# Reshaping a helical minibinder against a PilZ domain protein

The target is a PilZ domain-containing protein from Alphaproteobacteria: MTDSGSDREIVPQALGGRKEARLVSVFTVRIVWVDMSYSCHGRLRDVSPGGARIVAEGGEKPRGDIHLLANLPGEAEPRRIDAKLRWQVGETLGVRFEPAITLELLHALAGLDGPPPN

The starting binder has 63 residues in two helices: SKALKKLLEELKTSLEELKEIKEVIKNSSGGKDEETKEAIEDIDEWIEETESSIEEVEKLLAQ

Backbone model:
């Protein structure tokens, strides 16, 4: 249990500063294919600076360059994240961020400064 | 440390899901084409990242 004032949960501090950290997530994004062939919503399952695993309903997704649009707390416009769809198994997509995302964005997507993942 | 235990269980679940996904990819193509190799490399990296996160949380729980 955190005390009042400046206390924070140990979990964000333990993992948030690591370049290689993979964090769990339930953050919802819009996925937009750059060639305008498709768009859908997806829910993150895990995320790291280099990529994310995303569950998105529907059938086989086109390969290629995508944007993730994330509505972050306190930001009026969605944050755009450039990525490439690297693999798909069932409704689960593996995307690689190009370039890697900042630790600030990683923490926001993992809910470390917002609602818990569950 | 309730939050750390919950995180540990979630990370272990993610690890198992990644391992299952890797096996599906390996079995569906035989593991030989370039896109399959790249996908497996990505997933192996993500497995290592997840294992590293699990180790760190376990270390904190042991304090």
């Amino acid at each position: 249990m955190t005390d009042s004032g400046s206390d924070r949960e140990i979990v964000p501090q333990a993992l948030g500063g690591r370049k290689e950290a993979r964090l769990v997530s339930v953050f919802t994004v819009r996925i937009v294919w750059v060639d305008m062939s498709y768009s859908c919503h997806g829910r993150l399952r895990d995320v790291s600076p280099g990529g994310a695993r995303i569950v998105a309903e529907g059938g086989e997704k086109p390969r290629g360059d995508i944007h993730l649009l994330a509505n972050l707390p306190g930001e009026a416009e969605p944050r755009r994240i450039d990525a490439k769809l690297r693999w798909q198994v069932g409704e689960t997509l593996g995307v690689r961020f190009e370039p890697a995302i900042t630790l600030e964005l990683l923490h926001a997507l993992a809910g470390l400064d917002g609602p818990p993942p569950n | 440390s309730k939050a750390l235990k919950k995180l540990l269980e979630e990370l272990k679940t993610s690890l198992e899901e990644l391992k299952e996904i890797k096996e599906v990819i390996k079995n569906s193509s035989g593991g030989k084409d370039e896109e399959t190799k790249e996908a497996i490399e990505d997933i192996d990296e993500w497995i290592e990242e997840t294992e590293s996160s699990i180790e760190e949380v376990e270390k904190l729980l042991a304090q």

The site runs from a helical stretch of the target (I10, V11, A14, L15), through a loop spanning R18 to V24, to strands where W87 and V89 lie among arginines, including R45, R53 and R86. All structures and binding effects described here are inferred by computation, not observed in experiments. Each variant is built on, and compared with, the best design so far, called the incumbent.

## The edges of the site

The first variant is K6N+S52Y. Binder K6, in helix 1, has no steady target contact, while S52, in helix 2, hydrogen-bonds to target R18. Should these swaps be made, recognition is predicted to continue about unaltered. Y52 keeps the bond and lies against target R18 and A21, but binder E56 loses its salt bridge to that arginine, perhaps offsetting any gain. The starting design remains the incumbent.

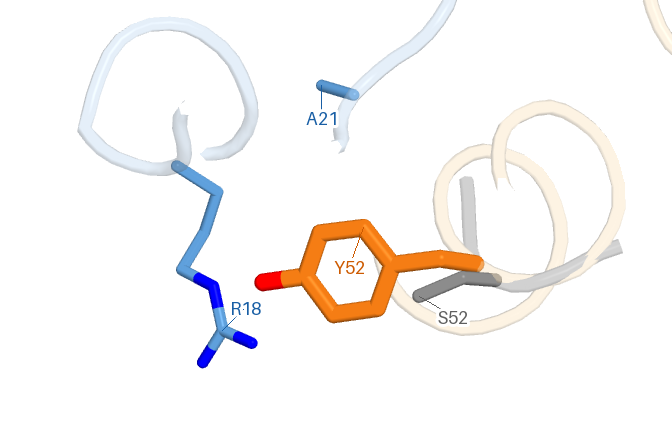
S52Y beside target R18 and A21, with the old side chain gray, the new one orange and target residues blue. The close-ups each come from a single predicted structure, whose polar contacts are dashed; the text goes by what most predictions agree on, which may be fewer bonds.

Next is L4K+A39V. Binder L4, early in helix 1, rests on target I10, and A39, in helix 2, on target W87. The predicted hold on the target is neither tighter nor looser. K4 forms a salt bridge with target D7 and touches V11, while V39 stays on the tryptophan. Both positions seem to have some latitude, but neither swap is kept.

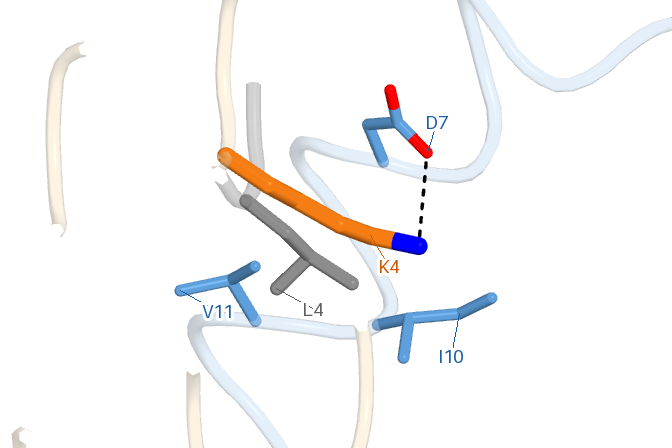
L4K with target D7, I10 and V11.

## The strands and the face of helix 1

In I21Y+E35K, binder I21 of helix 1 starts out against target W87 and V89, and E35 of helix 2 is salt-bridged to target R63. Predicted binding is impaired, and the pair is dropped. Y21 adds packing and hydrogen bonds with target R53 and T92, while K35 loses the salt bridge. Placing a positive charge beside an arginine is a plausible cost, though the two swaps cannot be separated here.

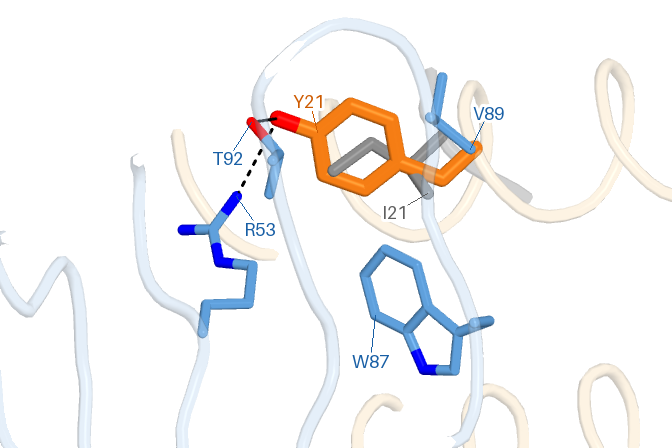
I21Y with target R53, W87, V89 and T92.

A3Y+E10A alters helix 1, where A3 has no steady contact and E10 leans on target V24. Relative to the incumbent, the pair is predicted to favor complex formation, and it becomes the new incumbent. Y3 lies against target D7 and R8, A10 still meets V24, and binder S1 gains a hydrogen bond to D7. The added aromatic surface may help, as may removing a charge from beside a valine.

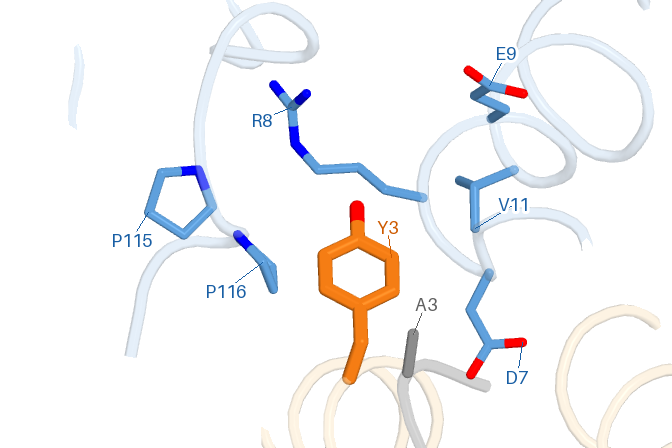
A3Y near target D7, R8, V11 and their neighbors.

L18S+G30D replaces binder L18, which only grazes target D46 and R53 from helix 1, and G30, a loop residue with no steady contact. The prediction flags a large affinity loss, so both are discarded. S18 hydrogen-bonds to target R53, but binder E17 stops packing against that arginine, and D30 finds no partner. Leucine may support the helix pair, or glycine may give the loop flexibility it needs.

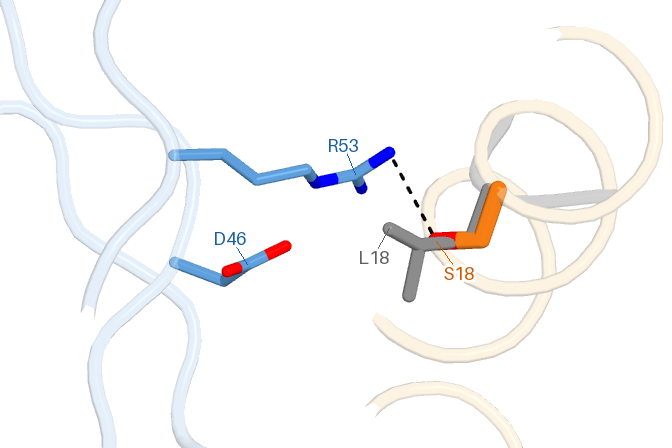
L18S with target D46 and R53.

I21F is a lone swap of the isoleucine that now touches target W87, V89 and T92. Its computed affinity is far higher, making it the incumbent. The pose shifts: F21 sits against target R53, W87 and T92, while binder Y3 reaches target H107 and binder L7 settles on target L23. A flat ring probably suits the broad faces of arginine and tryptophan. Tyrosine reached these residues too, so its poorer showing could reflect its hydroxyl, the accompanying E35K or the earlier background.

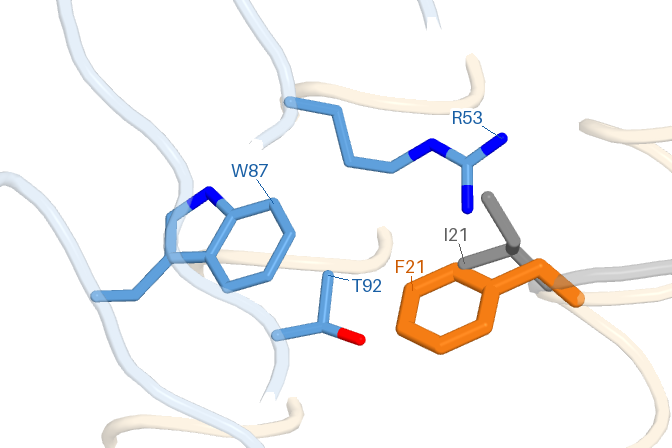
I21F with target R53, W87 and T92, the old binder overlaid on the new pose.

## Along the target loop

In S14V+E38Q, binder S14 of helix 1 initially nestles against target R22, L23 and V24, hydrogen-bonding to the R22 backbone, while E38 of helix 2 pairs with target R63. With these swaps, recognition is expected to deteriorate, and the incumbent stands. V14 gives up the hydrogen bond and also touches target D46, while Q38 trades its salt bridge for contact with target W87. Either crowding by the branched valine or the missing charge could be responsible.

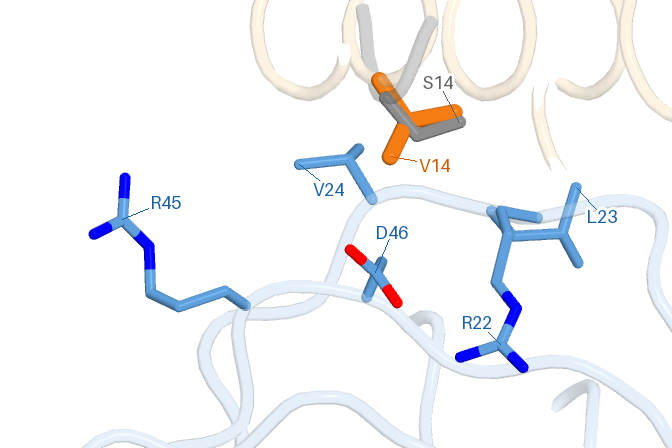
S14V with target R22, L23, V24, R45 and D46.

L18F+S53N changes binder L18, now resting on target R22 and R53, and S53, which hydrogen-bonds to target R18 from helix 2. The modelled hold is much looser, and the pair is set aside. F18 touches target R22 and D46, N53 bonds to the target E20 backbone, and binder A10 loses its backbone hydrogen bond with target V24. The larger ring may push helix 1 out of position. Both replacements for L18 fare badly, although each comes with a second swap.

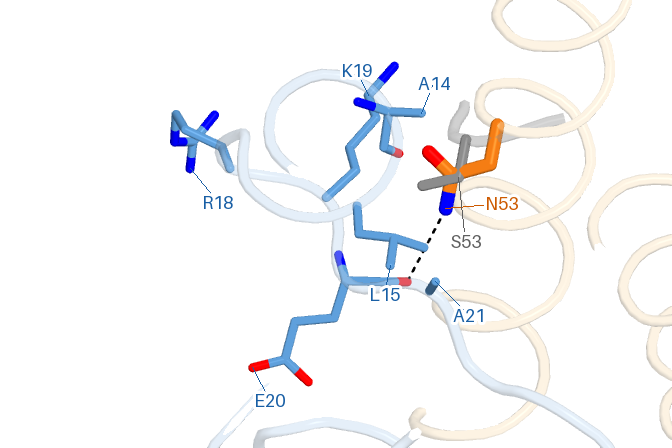
S53N beside target A14, L15 and R18 through A21.

L7K replaces the helix 1 leucine that lies on target L23. Predicted binding is severely impaired, so leucine stays. K7 finds no steady partner, the pose shifts, and binder Y3 loses contact with target V11 and H107. This single swap suggests that the nonpolar contact helps seat the start of the helix, a role poorly filled by a charged side chain.

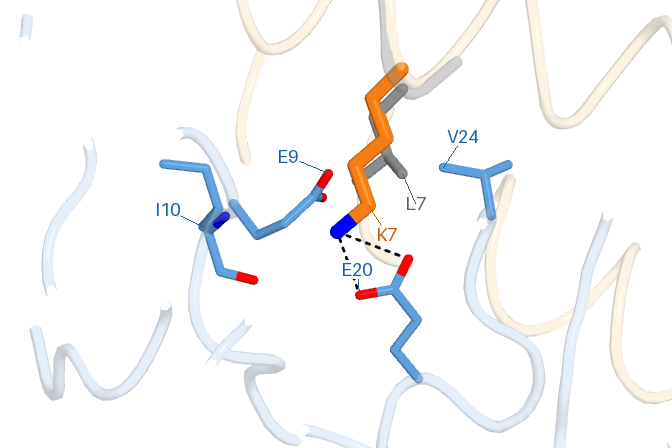
L7K with target E9, I10, E20 and V24, the old binder overlaid on the new pose.

## The ends of the helices

E56A trims a glutamate late in helix 2 that touches target A14. It seems, in the model, to leave complex formation essentially unaffected, and is not kept. A56 only brushes target R18, and binder S53 loses its hydrogen bond to that residue. Apparently neither the glutamate nor that bond is essential.

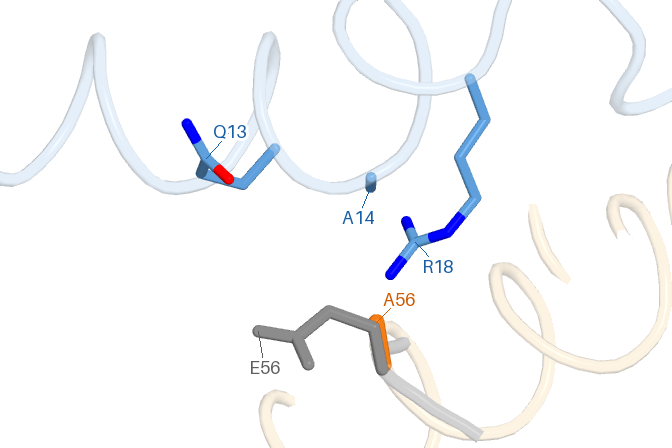
E56A with target Q13, A14 and R18.

S1R changes the binder's first residue, which now makes only glancing contact with target D7. The computed flag is a large affinity loss, and the swap is rejected. R1 has no steady contact, and the bond from binder S53 to target R18 disappears. Since that bond also goes in the neutral E56A, the contacts do not explain this result.

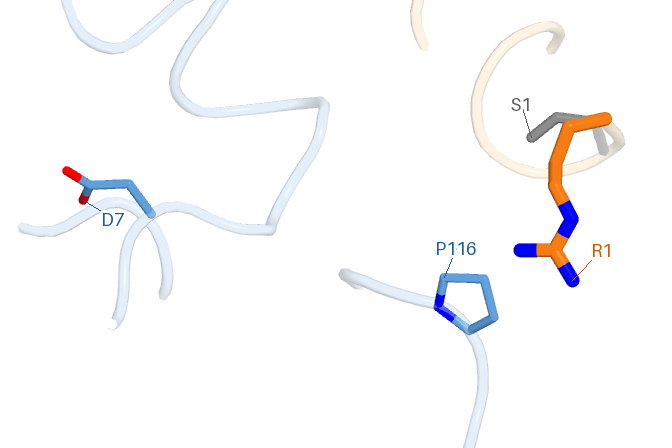
S1R with target D7 and P116.

Y3R+E35D replaces binder Y3, which touches target D7 and V11 and hydrogen-bonds to H107, and E35, which pairs with target R63 but lies near the like-charged E60. Predicted affinity is about the same, leaving the incumbent in place. R3 keeps contact with target D7 but approaches the positive R8. D35 retains the salt bridge, avoids E60 and touches target W87 and Q88. The tyrosine may be dispensable, or the swaps may compensate for each other.

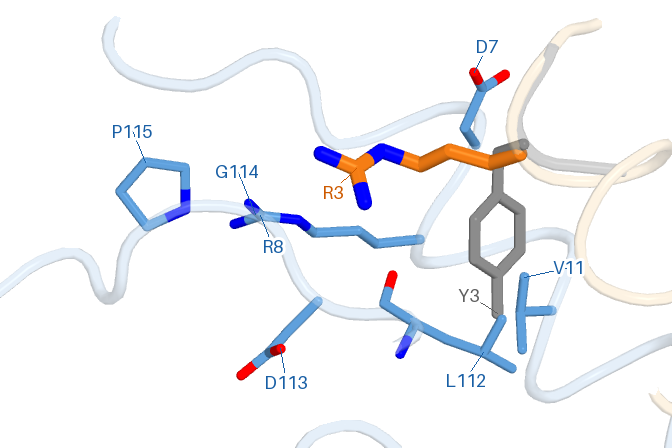
Y3R with target D7, R8, V11 and L112 through P115.

## Helix 2 beside the strands

T36I alters a helix 2 threonine that scarcely reaches target V89. Should it be made, recognition is predicted to remain much as it is. I36 does pack against the valine, but this extra nonpolar contact seems to add little, and it is not carried forward.

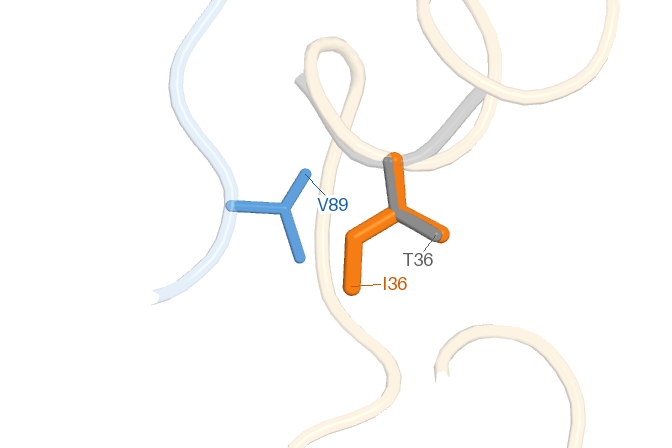
T36I with target V89.

A39N+E45T changes binder A39, against target W87, and E45, at the fringe of target E20. The expected hold is far looser, and both are dropped. N39 and T45 touch those same partners, while binder L18 loses contact with target R53. Position 39 accepted valine in an earlier pair, so the trouble may be polarity beside the tryptophan rather than size. Asparagine and threonine also favor helices less than the residues they replace.

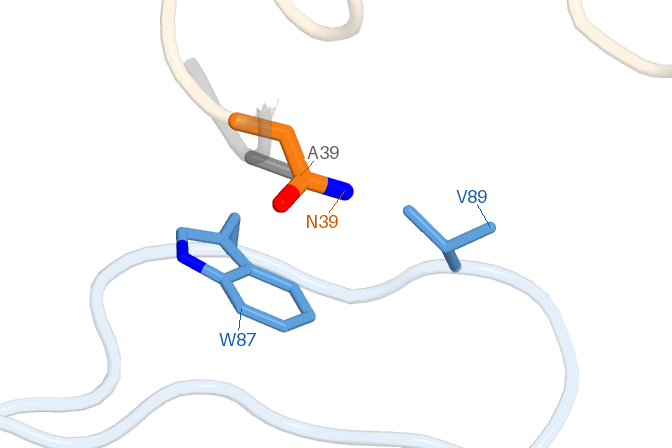
A39N with target W87 and V89.

## Where both helices meet the loop

In T13V+E56S, the outgoing binder residues are T13 of helix 1, on target V24, and E56, on target A14. Predicted binding is preserved, and the incumbent is unchanged. V13 keeps the same partner, while S56 retains its contact and adds a hydrogen bond to target R18. Position 56 again appears permissive.

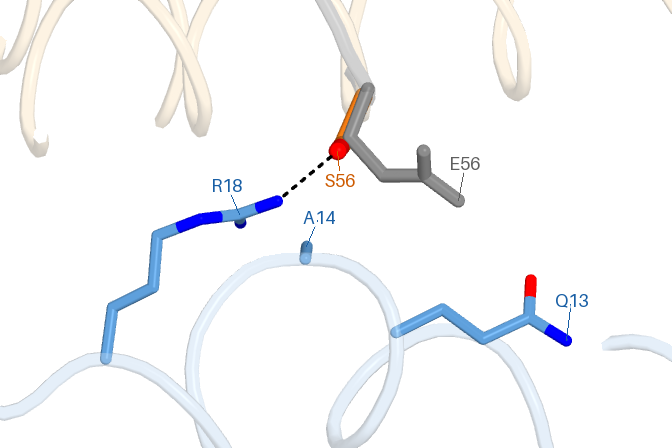
E56S with target Q13, A14 and R18.

S14A removes the hydroxyl from the binder serine that bonds to the target R22 backbone. Relative to the incumbent, modelled complex formation is about equally favorable, and serine is retained. A14 of the binder still fits against target R22, L23 and V24. The hydrogen bond thus looks optional, pointing to valine's shape or E38Q as the likelier cost in S14V+E38Q.

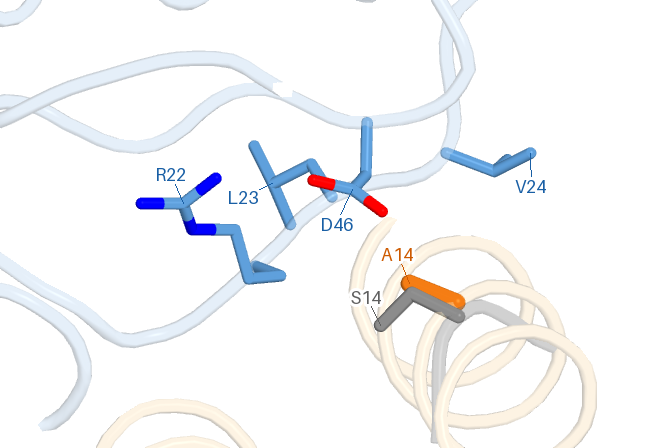
S14A with target R22, L23, V24 and D46.

L11R+E35D replaces binder L11, which lies on target L23 from helix 1, and E35, the partner of target R63. The prediction flags little or no change in affinity, so neither is adopted. R11 still touches L23 and hydrogen-bonds to the target backbone at A14, L15, A21 and R22, while D35 keeps the salt bridge. Unlike lysine at position 7, this arginine finds polar partners, which may repay the cost of bringing a charge into the interface.

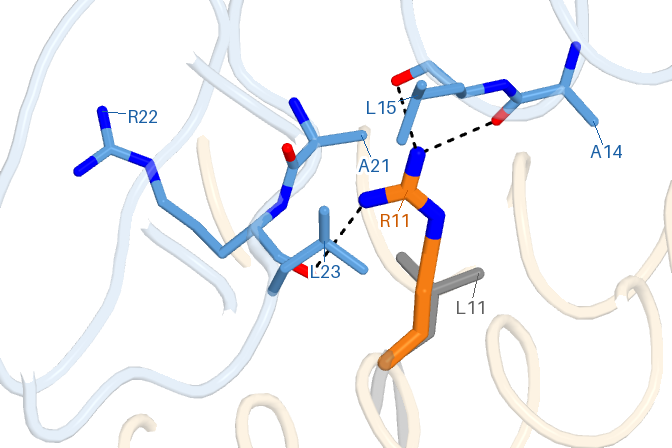
L11R with target A14, L15, A21, R22 and L23.

## What the target wants

The best design carries A3Y+E10A+I21F and is predicted, with a confidently modelled interface, to bind far better than the start: SKYLKKLLEALKTSLEELKEFKEVIKNSSGGKDEETKEAIEDIDEWIEETESSIEEVEKLLAQ

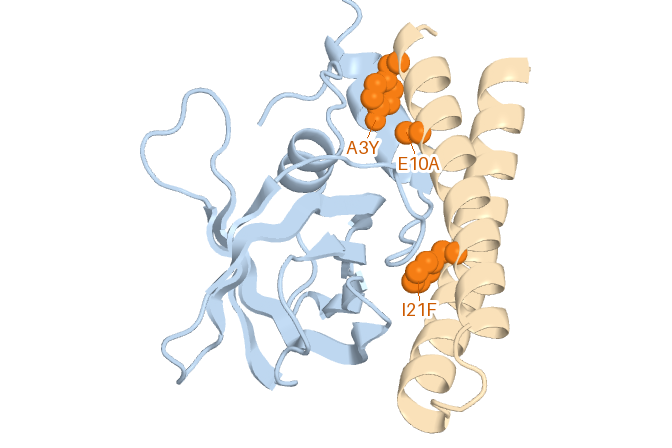
The final complex, with the target pale blue, the binder pale orange and side chains that differ from the start as orange spheres.

The predictions most clearly favor phenylalanine at binder position 21, against target R53, W87 and T92, and leucine at position 7, against target L23. Y3 and A10 help as a pair. Evidence from paired swaps also supports leucine at 18 and a small nonpolar residue at 39, while position 14 accepts either serine or alanine.

Around this core, the modelled binder meets target arginines with acids: E17 with R45 and R53, E35 and E38 with R63, and D42 with R86. Binder W46 spans the target loop and W87. Positions 17, 42 and 46 are untested, while variants retaining an acid at 35 hold up.

The predictions argue against lysine at 7, arginine at 1, and the combinations that remove an acid facing target R63, replace L18 or put asparagine at 39. Extra contacts from positions 36, 52 and 56 bring no clear predicted gain.